Response regulator minibinder: substitution log

The target was a response regulator from an unclassified member of the Halobacteriales, and the binder was a 65-residue minibinder.

Target sequence: MASTDQTRVLLADDQAEIRLMLEAKFRQEGYEITAVEDGRECLDVLTDENTELPDLVILDVMMPRVDGFRALREIRETHELSIPVVMLTSRDQEEDTVRALDAGVTEYVTKPFSPRELIARLDRHL

Starting binder sequence: MEEEDSRREIIEKFFAELFEAYLKGEIPEEYVERLFNLLLRKGYNSEKFRRVYALFRERLREKRR

A model of the two together, with the target as the first chain:
């Protein structure tokens, strides 16, 4: 297996079954994936000088301690990273969409989605 | 809530693909076992899940003979 050109994805989602399923699916598709439980861990990975930056970040909206909106804002404003960020939400409410756009989201994806649909959406930003 | 319904639908879509991949040897047994254990702990008990879980358990018994 060639490892030098793998696309790197960082996933933050507080539901263990979602993390496990996405980890399995993305690895099957040839991605290198790191999965964390919340926005704080996501930010810790992004700011760790000893790790390579991911090519794309997937953020669930609802997470404990540091939610998806807070994490996105820190990524864009505090750390000034332009890495594509895709947010996952269970609701398509105008207020949430506007909030994500104001914070600099790359794409806002409404649940539910199929594995194929998610991969296709991510590909557009890589 | 809408969040719970969305999560369950995602599980159903991914689970079918992941189990087929496991049967083909493309996904390690460890991932499937961890997933089943998580779903059981969360009370997931659809008819499809019960059938697939039974098949998985039977496959484990055959391997350990």
């Amino acid at each position: 297996m060639a490892s030098t050109d793998q696309t790197r994805v960082l996933l933050a989602d507080d539901q263990a079954e979602i993390r496990l399923m996405l980890e399995a699916k993305f690895r099957q598709e040839g991605y290198e994936i790191t999965a964390v439980e919340d926005g704080r861990e996501c930010l810790d990975v992004l700011t760790d000088e000893n790790t390579e930056l991911p090519d794309l970040v997937i953020l669930d909206v609802m997470m404990p301690r540091v939610d998806g909106f807070r994490a996105l804002r820190e990524i864009r404003e505090t750390h000034e990273l332009s890495i594509p960020v895709v947010m996952l939400t269970s609701r398509d409410q105008e207020e949430d969409t506007v909030r994500a756009l104001d914070a600099g989201v790359t794409e806002y994806v409404t649940k539910p989605f199929s594995p194929r649909e998610l991969i296709a959406r991510l590909d557009r930003h890589l | 809530m809408e969040e719970e319904d969305s999560r369950r639908e995602i599980i159903e879509k991914f689970f079918a693909e992941l189990f087929e991949a496991y049967l083909k040897g493309e996904i390690p047994e460890e991932y499937v076992e961890r997933l089943f254990n998580l779903l059981l702990r969360k009370g997931y008990n659809s008819e499809k899940f019960r059938r697939v879980y039974a098949l998985f358990r039977e496959r484990l018994r055959e391997k350990r003979r």

Every structure, contact and binding effect below was computed from models, not measured, and should be read as a prediction.

The first round tried glutamate 26 to lysine. Glu26 sat in the loop between the binder's two helices and hydrogen-bonded to the target's Gln28. The substitution was predicted to leave a weaker binder, so the starting design remained the running best. Lys26 had no reliable modelled position, so no replacement contact could be read. The target carries Lys25 and Arg27 on either side of Gln28, and a positive charge was probably unwelcome there.

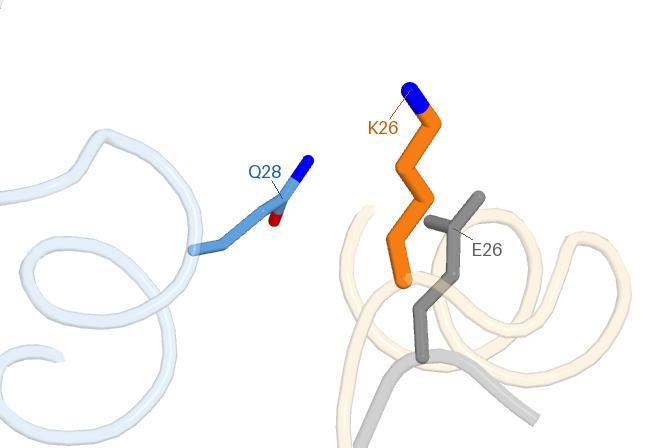
Close-up of glutamate 26 to lysine, with the old side chain gray, the new one orange and the target's Gln28 blue. Only one of the repeated predictions is pictured each time, with dashes for its possible hydrogen bonds; the text follows the consensus of the predictions, so the two can differ.

The second round took phenylalanine 14 to methionine, in the first helix. Phe14 lay against the target's Met21, Leu22, Phe113, Ser114 and Pro115. With the substitution applied, contact with the target was predicted to persist at about the same strength, and the running best stayed as it was. Met14 touched Ile18 and Met21, and Ile11 also reached Ile18, while Glu9, Lys13 and Leu18 each lost a contact. One nonpolar side chain had replaced another, which may be why the gains and losses roughly balanced.

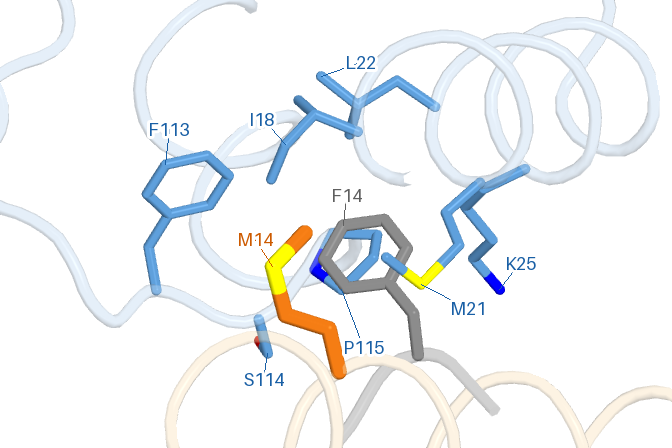
Close-up of phenylalanine 14 to methionine, with the target's Ile18, Met21, Leu22, Lys25, Phe113, Ser114 and Pro115.

Next came leucine 35 to valine, in the second helix. Leu35 rested on the target's Leu20 and Met21. Once the substitution was introduced, the predicted interaction weakened, and it was not kept. The model gave Val35 no dependable placement. Valine is shorter than leucine, so it probably filled the space beside Leu20 and Met21 less well.

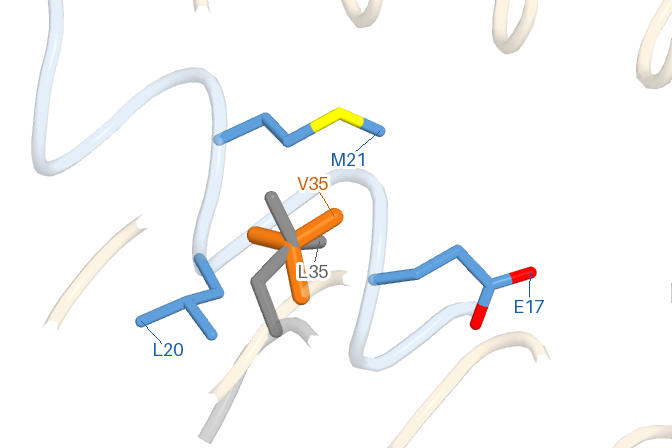
Close-up of leucine 35 to valine, with the target's Glu17, Leu20 and Met21.

The fourth round changed tyrosine 31 to aspartate, near the start of the second helix. Tyr31 packed against the target's Leu20 and Ala24 and hydrogen-bonded to Arg27. In the event of this substitution, affinity was predicted to increase, and aspartate 31 was carried forward in the new running best. Asp31 gave up the packing but formed a salt bridge with Arg27. Pairing opposite charges was the likely benefit.

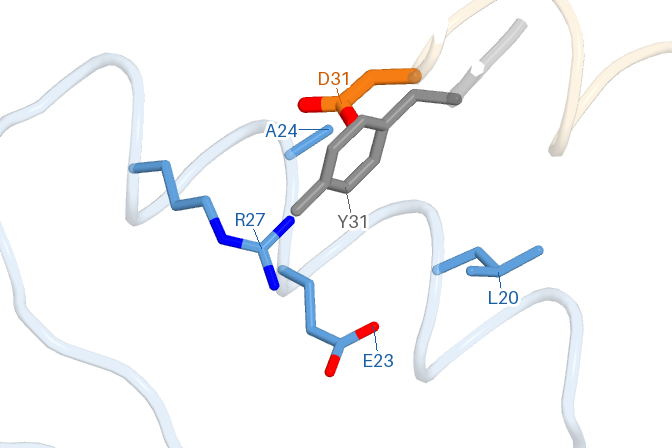
Close-up of tyrosine 31 to aspartate, with the target's Leu20, Glu23, Ala24 and Arg27.

The fifth round returned to position 35 with leucine to phenylalanine. In the new running best, Leu35 packed on the target's Met21. The modelled complex suggested that the substitution loosened binding by a large margin, and leucine stayed. Phe35 could not be placed with any confidence. Its ring is bulkier than leucine's side chain, and there was probably no room for it.

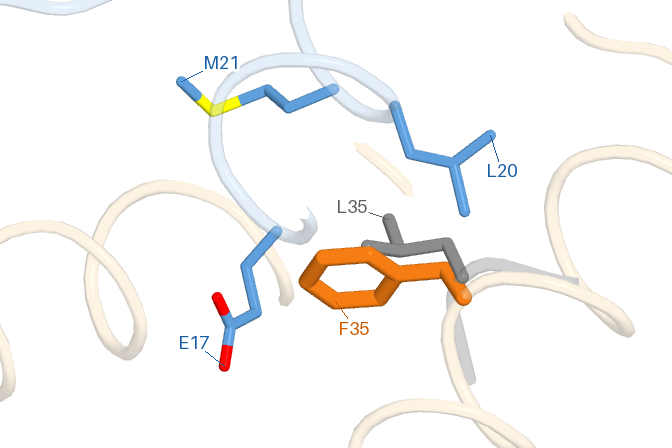
Close-up of leucine 35 to phenylalanine, with the target's Glu17, Leu20 and Met21.

The sixth round paired glutamate 17 to serine with glutamate 26 to aspartate. The binder's Glu17, in the first helix, lay against the target's Pro115, and Glu26 hydrogen-bonded to Gln28. The predicted effect of the pair on binding was unfavorable, and neither substitution was kept. Ser17 made only glancing contact with Lys25 and Pro115, Asp26 packed on Gln28 without the hydrogen bond, and the salt bridge from Asp31 to Arg27 disappeared. Shorter side chains at both positions may have reached the target less well, but the pair does not show which mattered more.

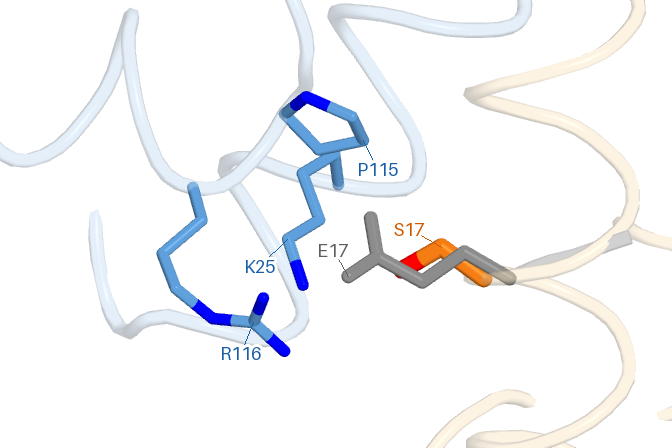
Close-up of glutamate 17 to serine, with the target's Lys25, Pro115 and Arg116.

The seventh round combined isoleucine 11 to valine with phenylalanine 14 to methionine. Ile11 touched the target's Glu17 and Met21, and Phe14 still covered Met21, Leu22, Phe113, Ser114 and Pro115. Together they were predicted to leave a stronger binder, and both were carried forward. Val11 kept the contacts of Ile11, while Met14 touched Ile18, Met21, Pro112 and Phe113. The binder also shifted on the target: Arg7 exchanged a salt bridge with Glu17 for one with Asp14, Lys13 gained Pro112 and Phe15 gained Met21, while Glu9 lost Pro112 and Ile10 lost Ile18. Slimmer nonpolar side chains may have allowed a closer fit, though the credit cannot be divided between them.

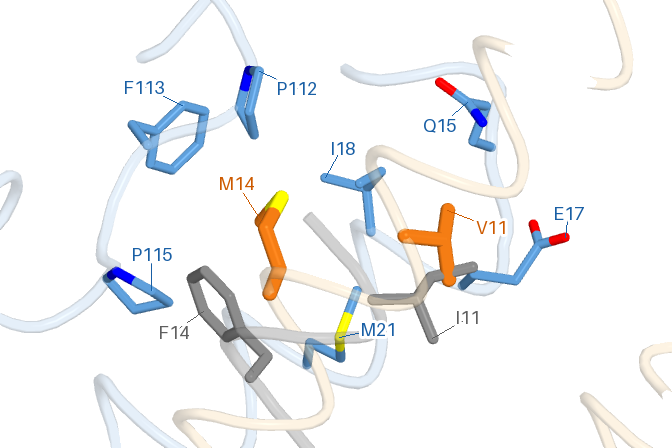
Close-up of isoleucine 11 to valine and phenylalanine 14 to methionine, with the target's Gln15, Glu17, Ile18, Met21, Pro112, Phe113 and Pro115.

The eighth round joined isoleucine 10 to glutamine with lysine 42 to glutamate. Ile10 packed on the target's Lys111 and Pro112, and Lys42, in the second helix, lay against the target's Glu17. When both were applied, contact was predicted to weaken, and the running best was unchanged. Gln10 touched Pro112 and Phe113, and its side chain hydrogen-bonded to the backbone of Phe113. Glu42, however, placed a negative charge near the target's Glu17. That repulsion is a plausible cause, but the two substitutions were not separated. Elsewhere, Glu9 and Lys13 gained packing, while Arg7 lost its salt bridge with Asp14.

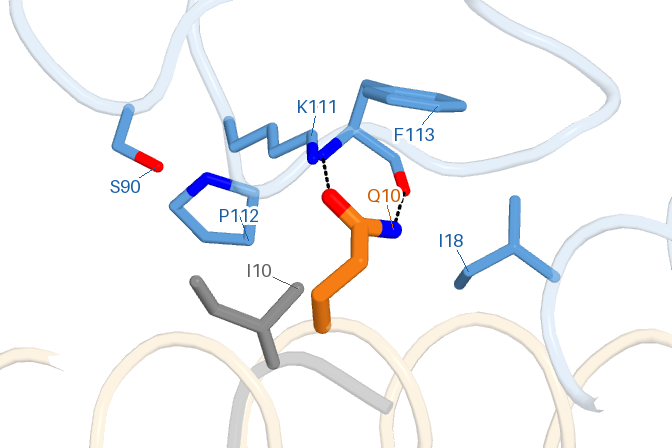
Close-up of isoleucine 10 to glutamine, with the target's Ile18, Ser90, Lys111, Pro112 and Phe113.

In the ninth round, leucine 35 was changed to alanine, with Leu35 again packed on the target's Leu20 and Met21. Once this was introduced, the predicted interaction weakened, and leucine was retained. Ala35 only grazed Leu20. Val11 lost Met21 and the binder's Glu17 lost a hydrogen bond to Ser114, while Arg34 gained packing on Leu20. The small methyl group probably left too much of the nonpolar surface uncovered.

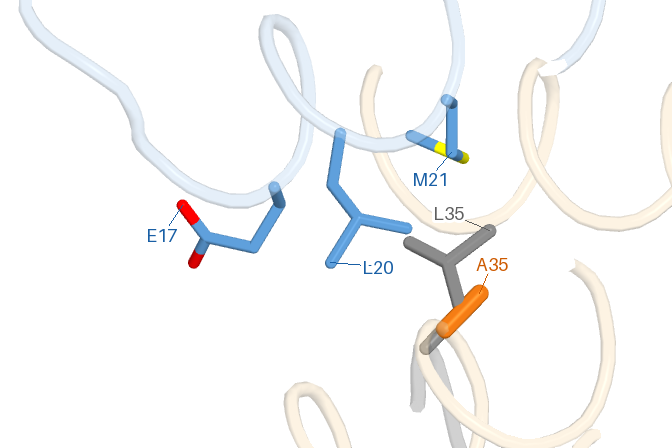
Close-up of leucine 35 to alanine, with the target's Glu17, Leu20 and Met21.

The tenth round changed leucine 35 to tyrosine and lysine 42 to alanine. Leu35 covered the target's Leu20 and Met21, and Lys42 packed on Glu17. In the event of both, affinity was predicted to fall sharply, and neither was kept. No trustworthy position emerged for Tyr35 or Ala42. Tyrosine is bulky, as phenylalanine had been at this position, so crowding is a reasonable suspicion, though the loss of Lys42 may have contributed.

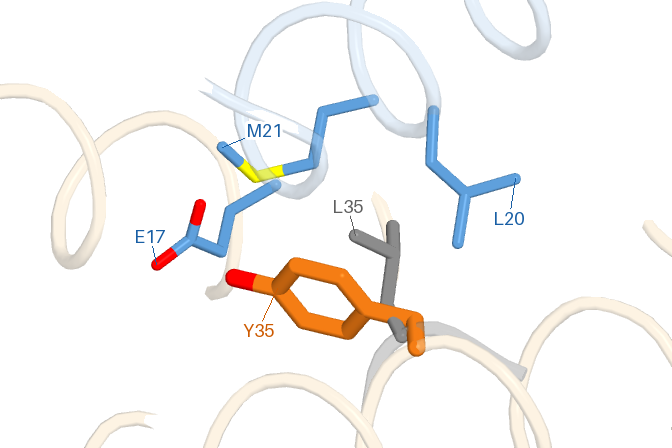
Close-up of leucine 35 to tyrosine, with the target's Glu17, Leu20 and Met21.

The eleventh round took leucine 39 to glutamate, in the second helix, where Leu39 packed on the target's Glu17. The modelled complex suggested much looser binding than in the running best, which was left alone. Glu39 had no settled position in the model. Bringing a negative charge toward the target's Glu17 probably caused repulsion.

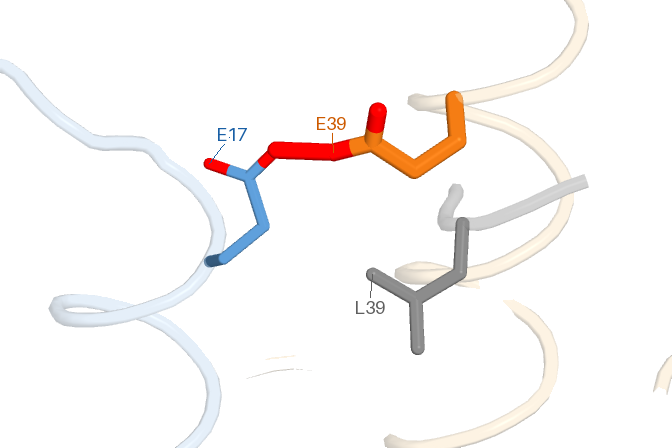
Close-up of leucine 39 to glutamate, with the target's Glu17.

The twelfth round paired glutamate 26 to lysine with leucine 40 to glutamate. Glu26 packed on the target's Gln28, while Leu40 had no steady contact with the target. The predicted effect was strongly unfavorable, and both were dropped. Lys26 still packed on Gln28, and Glu40 made no steady contact either. Arg7 gained a hydrogen bond to Gln15, and Met14 traded Phe113 for Leu22 and Pro115. These contacts do not explain so large a predicted loss, and the pair leaves its source open.

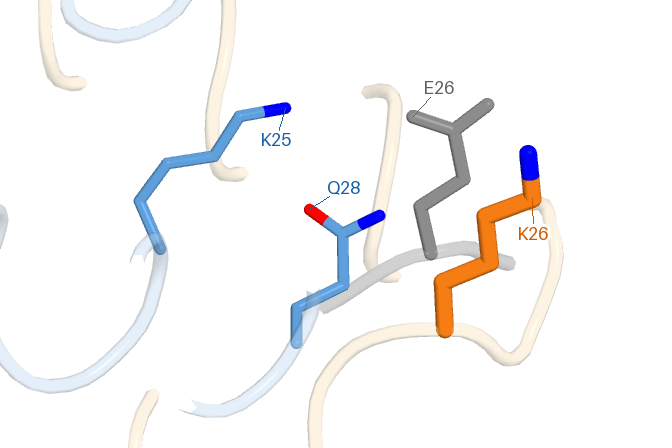
Close-up of glutamate 26 to lysine, with the target's Lys25 and Gln28.

The thirteenth round changed glutamate 17 to methionine. The binder's Glu17 packed on the target's Ser114 and hydrogen-bonded to it. The substitution was predicted to leave a stronger binder, and methionine 17 was carried forward. Met17 packed on Phe113 as well as Ser114, but the hydrogen bond was gone, and Val11, Glu26 and Ile27 each lost a contact. A nonpolar side chain probably suited the aromatic Phe113 better than a charged one.

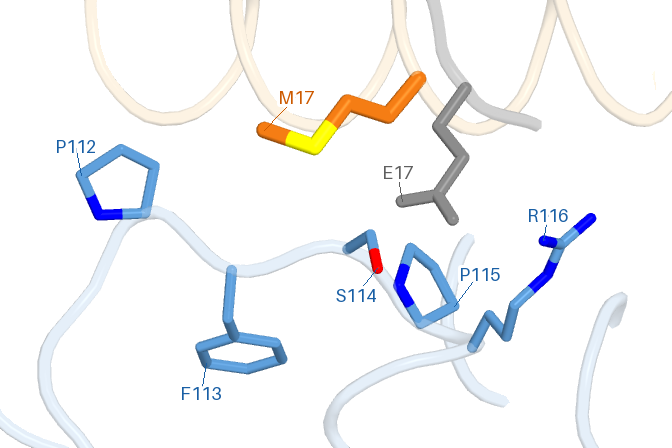
Close-up of glutamate 17 to methionine, with the target's Pro112, Phe113, Ser114, Pro115 and Arg116.

The fourteenth round took valine 11 to lysine. Val11 packed on the target's Glu17 and Ile18. When this was applied, contact was predicted to weaken greatly, and valine stayed. Lys11 had no firm modelled position, so no salt bridge with the nearby Glu17 could be claimed. A long, charged side chain was probably a poor replacement for a small nonpolar one beside Ile18.

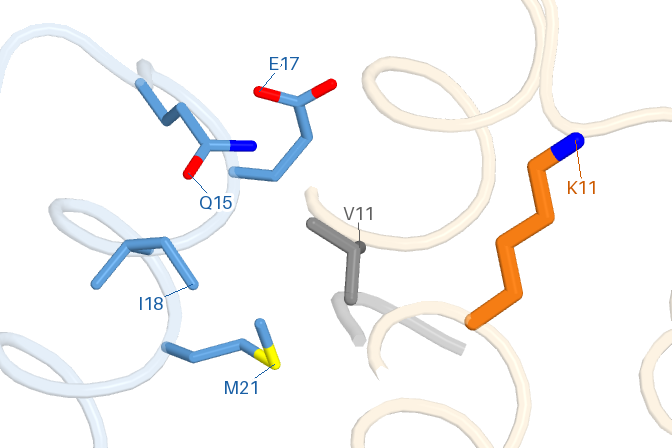
Close-up of valine 11 to lysine, laid onto the earlier design's pose, with the target's Gln15, Glu17, Ile18 and Met21.

The fifteenth round changed leucine 38 to alanine, in the second helix. Leu38 packed on the target's Ala16, Glu17 and Leu20. Once this was introduced, the predicted interaction weakened by a large margin, and leucine was kept. Ala38 had only slight contact with Leu20, although Ile10 gained packing on Ser90. The shorter side chain probably gave up too much nonpolar contact.

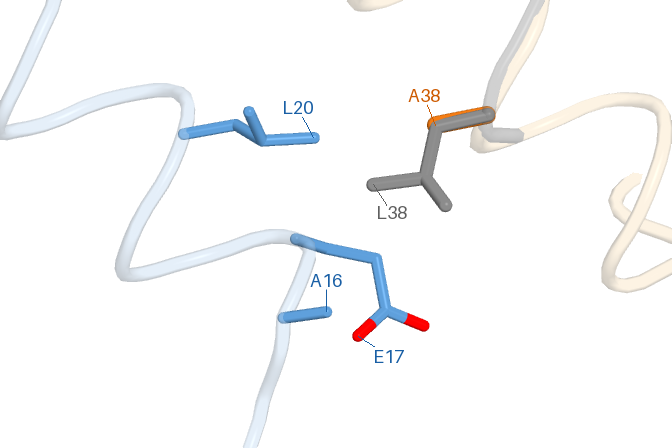
Close-up of leucine 38 to alanine, with the target's Ala16, Glu17 and Leu20.

The sixteenth round combined alanine 21 to leucine with leucine 23 to isoleucine, both late in the first helix. Neither original residue had steady contact with the target. In the event of the pair, affinity was predicted to increase, and both were carried forward. Leu21 packed on the target's Lys25 and Arg116, while Ile23 still made no steady contact. Glu26 now lay near the like-charged Glu29. The added reach of Leu21 may account for the gain, but leucine 23 to isoleucine was never tested alone.

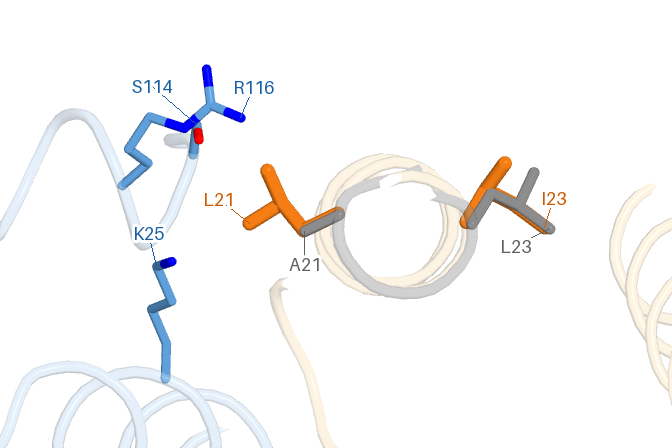
Close-up of alanine 21 to leucine and leucine 23 to isoleucine, with the target's Lys25, Ser114 and Arg116.

The seventeenth round repeated leucine 38 to alanine in this new background, where Leu38 still packed on the target's Ala16, Glu17 and Leu20. The modelled complex again suggested looser binding than in the running best, and leucine remained. Ala38 merely brushed Leu20, so the same loss of nonpolar contact is the likely reason.

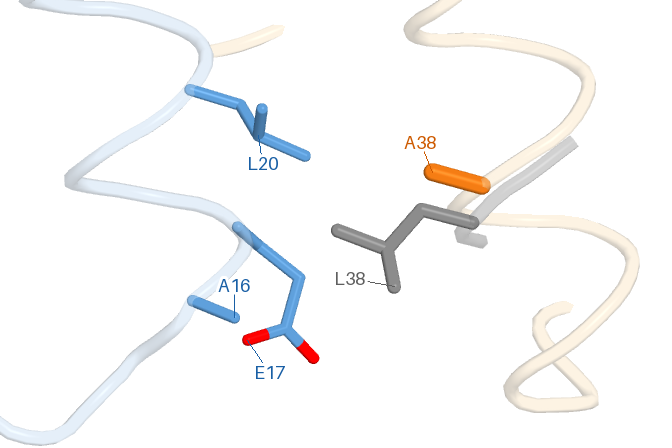
Close-up of leucine 38 to alanine, with the target's Ala16, Glu17 and Leu20.

The eighteenth round reversed an earlier change, taking methionine 17 back to glutamate. Met17 packed on the target's Phe113 and Ser114. The predicted effect on binding was unfavorable, and methionine was kept. Glu17 held Ser114 but lost Phe113, and Leu21 lost Arg116. This again fits a preference for a nonpolar side chain beside Phe113.

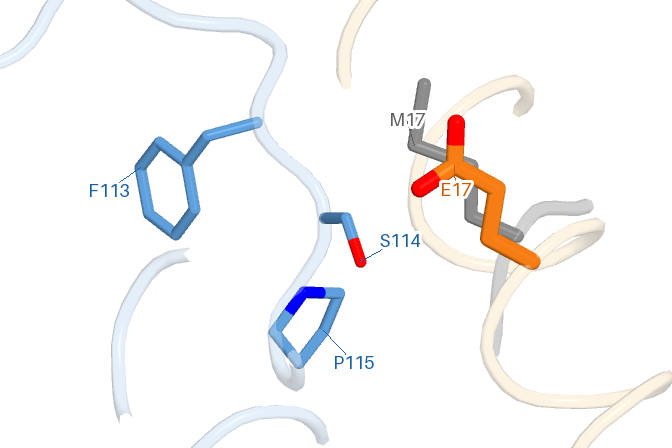
Close-up of methionine 17 to glutamate, with the target's Phe113, Ser114 and Pro115.

The overall best was therefore the design from the sixteenth round, carrying valine 11, methionine 14, methionine 17, leucine 21, isoleucine 23 and aspartate 31. It was predicted to bind far better than the starting design.

Best binder sequence: MEEEDSRREIVEKMFAMLFELYIKGEIPEEDVERLFNLLLRKGYNSEKFRRVYALFRERLREKRR

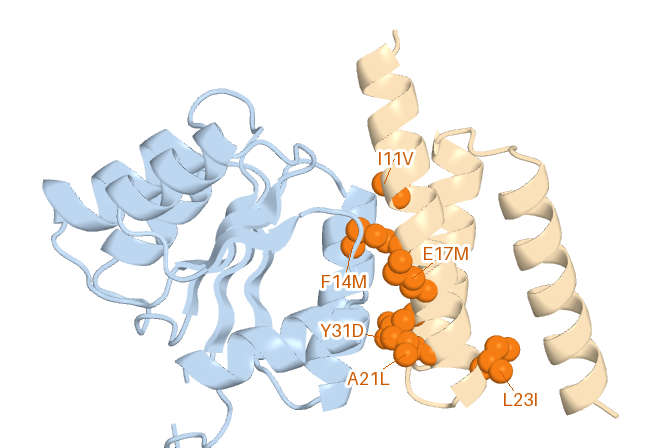
The whole final complex, with the target pale blue, the binder pale orange and the side chains that differ from the start shown as orange spheres.

The predictions favor a binder that lays two nonpolar helix faces against this target. On the second helix, leucine was the best choice tried at position 35, beside the target's Leu20 and Met21: valine and alanine were predicted to be worse, and so was phenylalanine, by more. Tyrosine also fared badly, though only alongside another change. Leucine 38 should stay large and nonpolar, since alanine lost in two backgrounds. Leucine 39 should not become glutamate beside the target's Glu17.

On the first helix, position 11 favors a small nonpolar residue over lysine. Methionine 14 looked neutral alone and belonged to a favorable pair later, so its own value is uncertain. Methionine 17 has firmer support, because glutamate was predicted to be weaker in both direct comparisons. Leucine 21 probably helps by covering Lys25 and Arg116, with the doubt that it arrived alongside isoleucine 23.

Charge matters at the edges. Aspartate 31 suits the target's Arg27, and glutamate 26, modelled near Lys25 and Arg116, is a better choice than lysine. Lysine 42 is best left near the target's Glu17, although its replacements were tested only in pairs. The main things to avoid are trimmed or oversized side chains at position 35, a trimmed one at position 38, and negative charge facing the target's Glu17. Whether any of these designs truly binds remains unknown.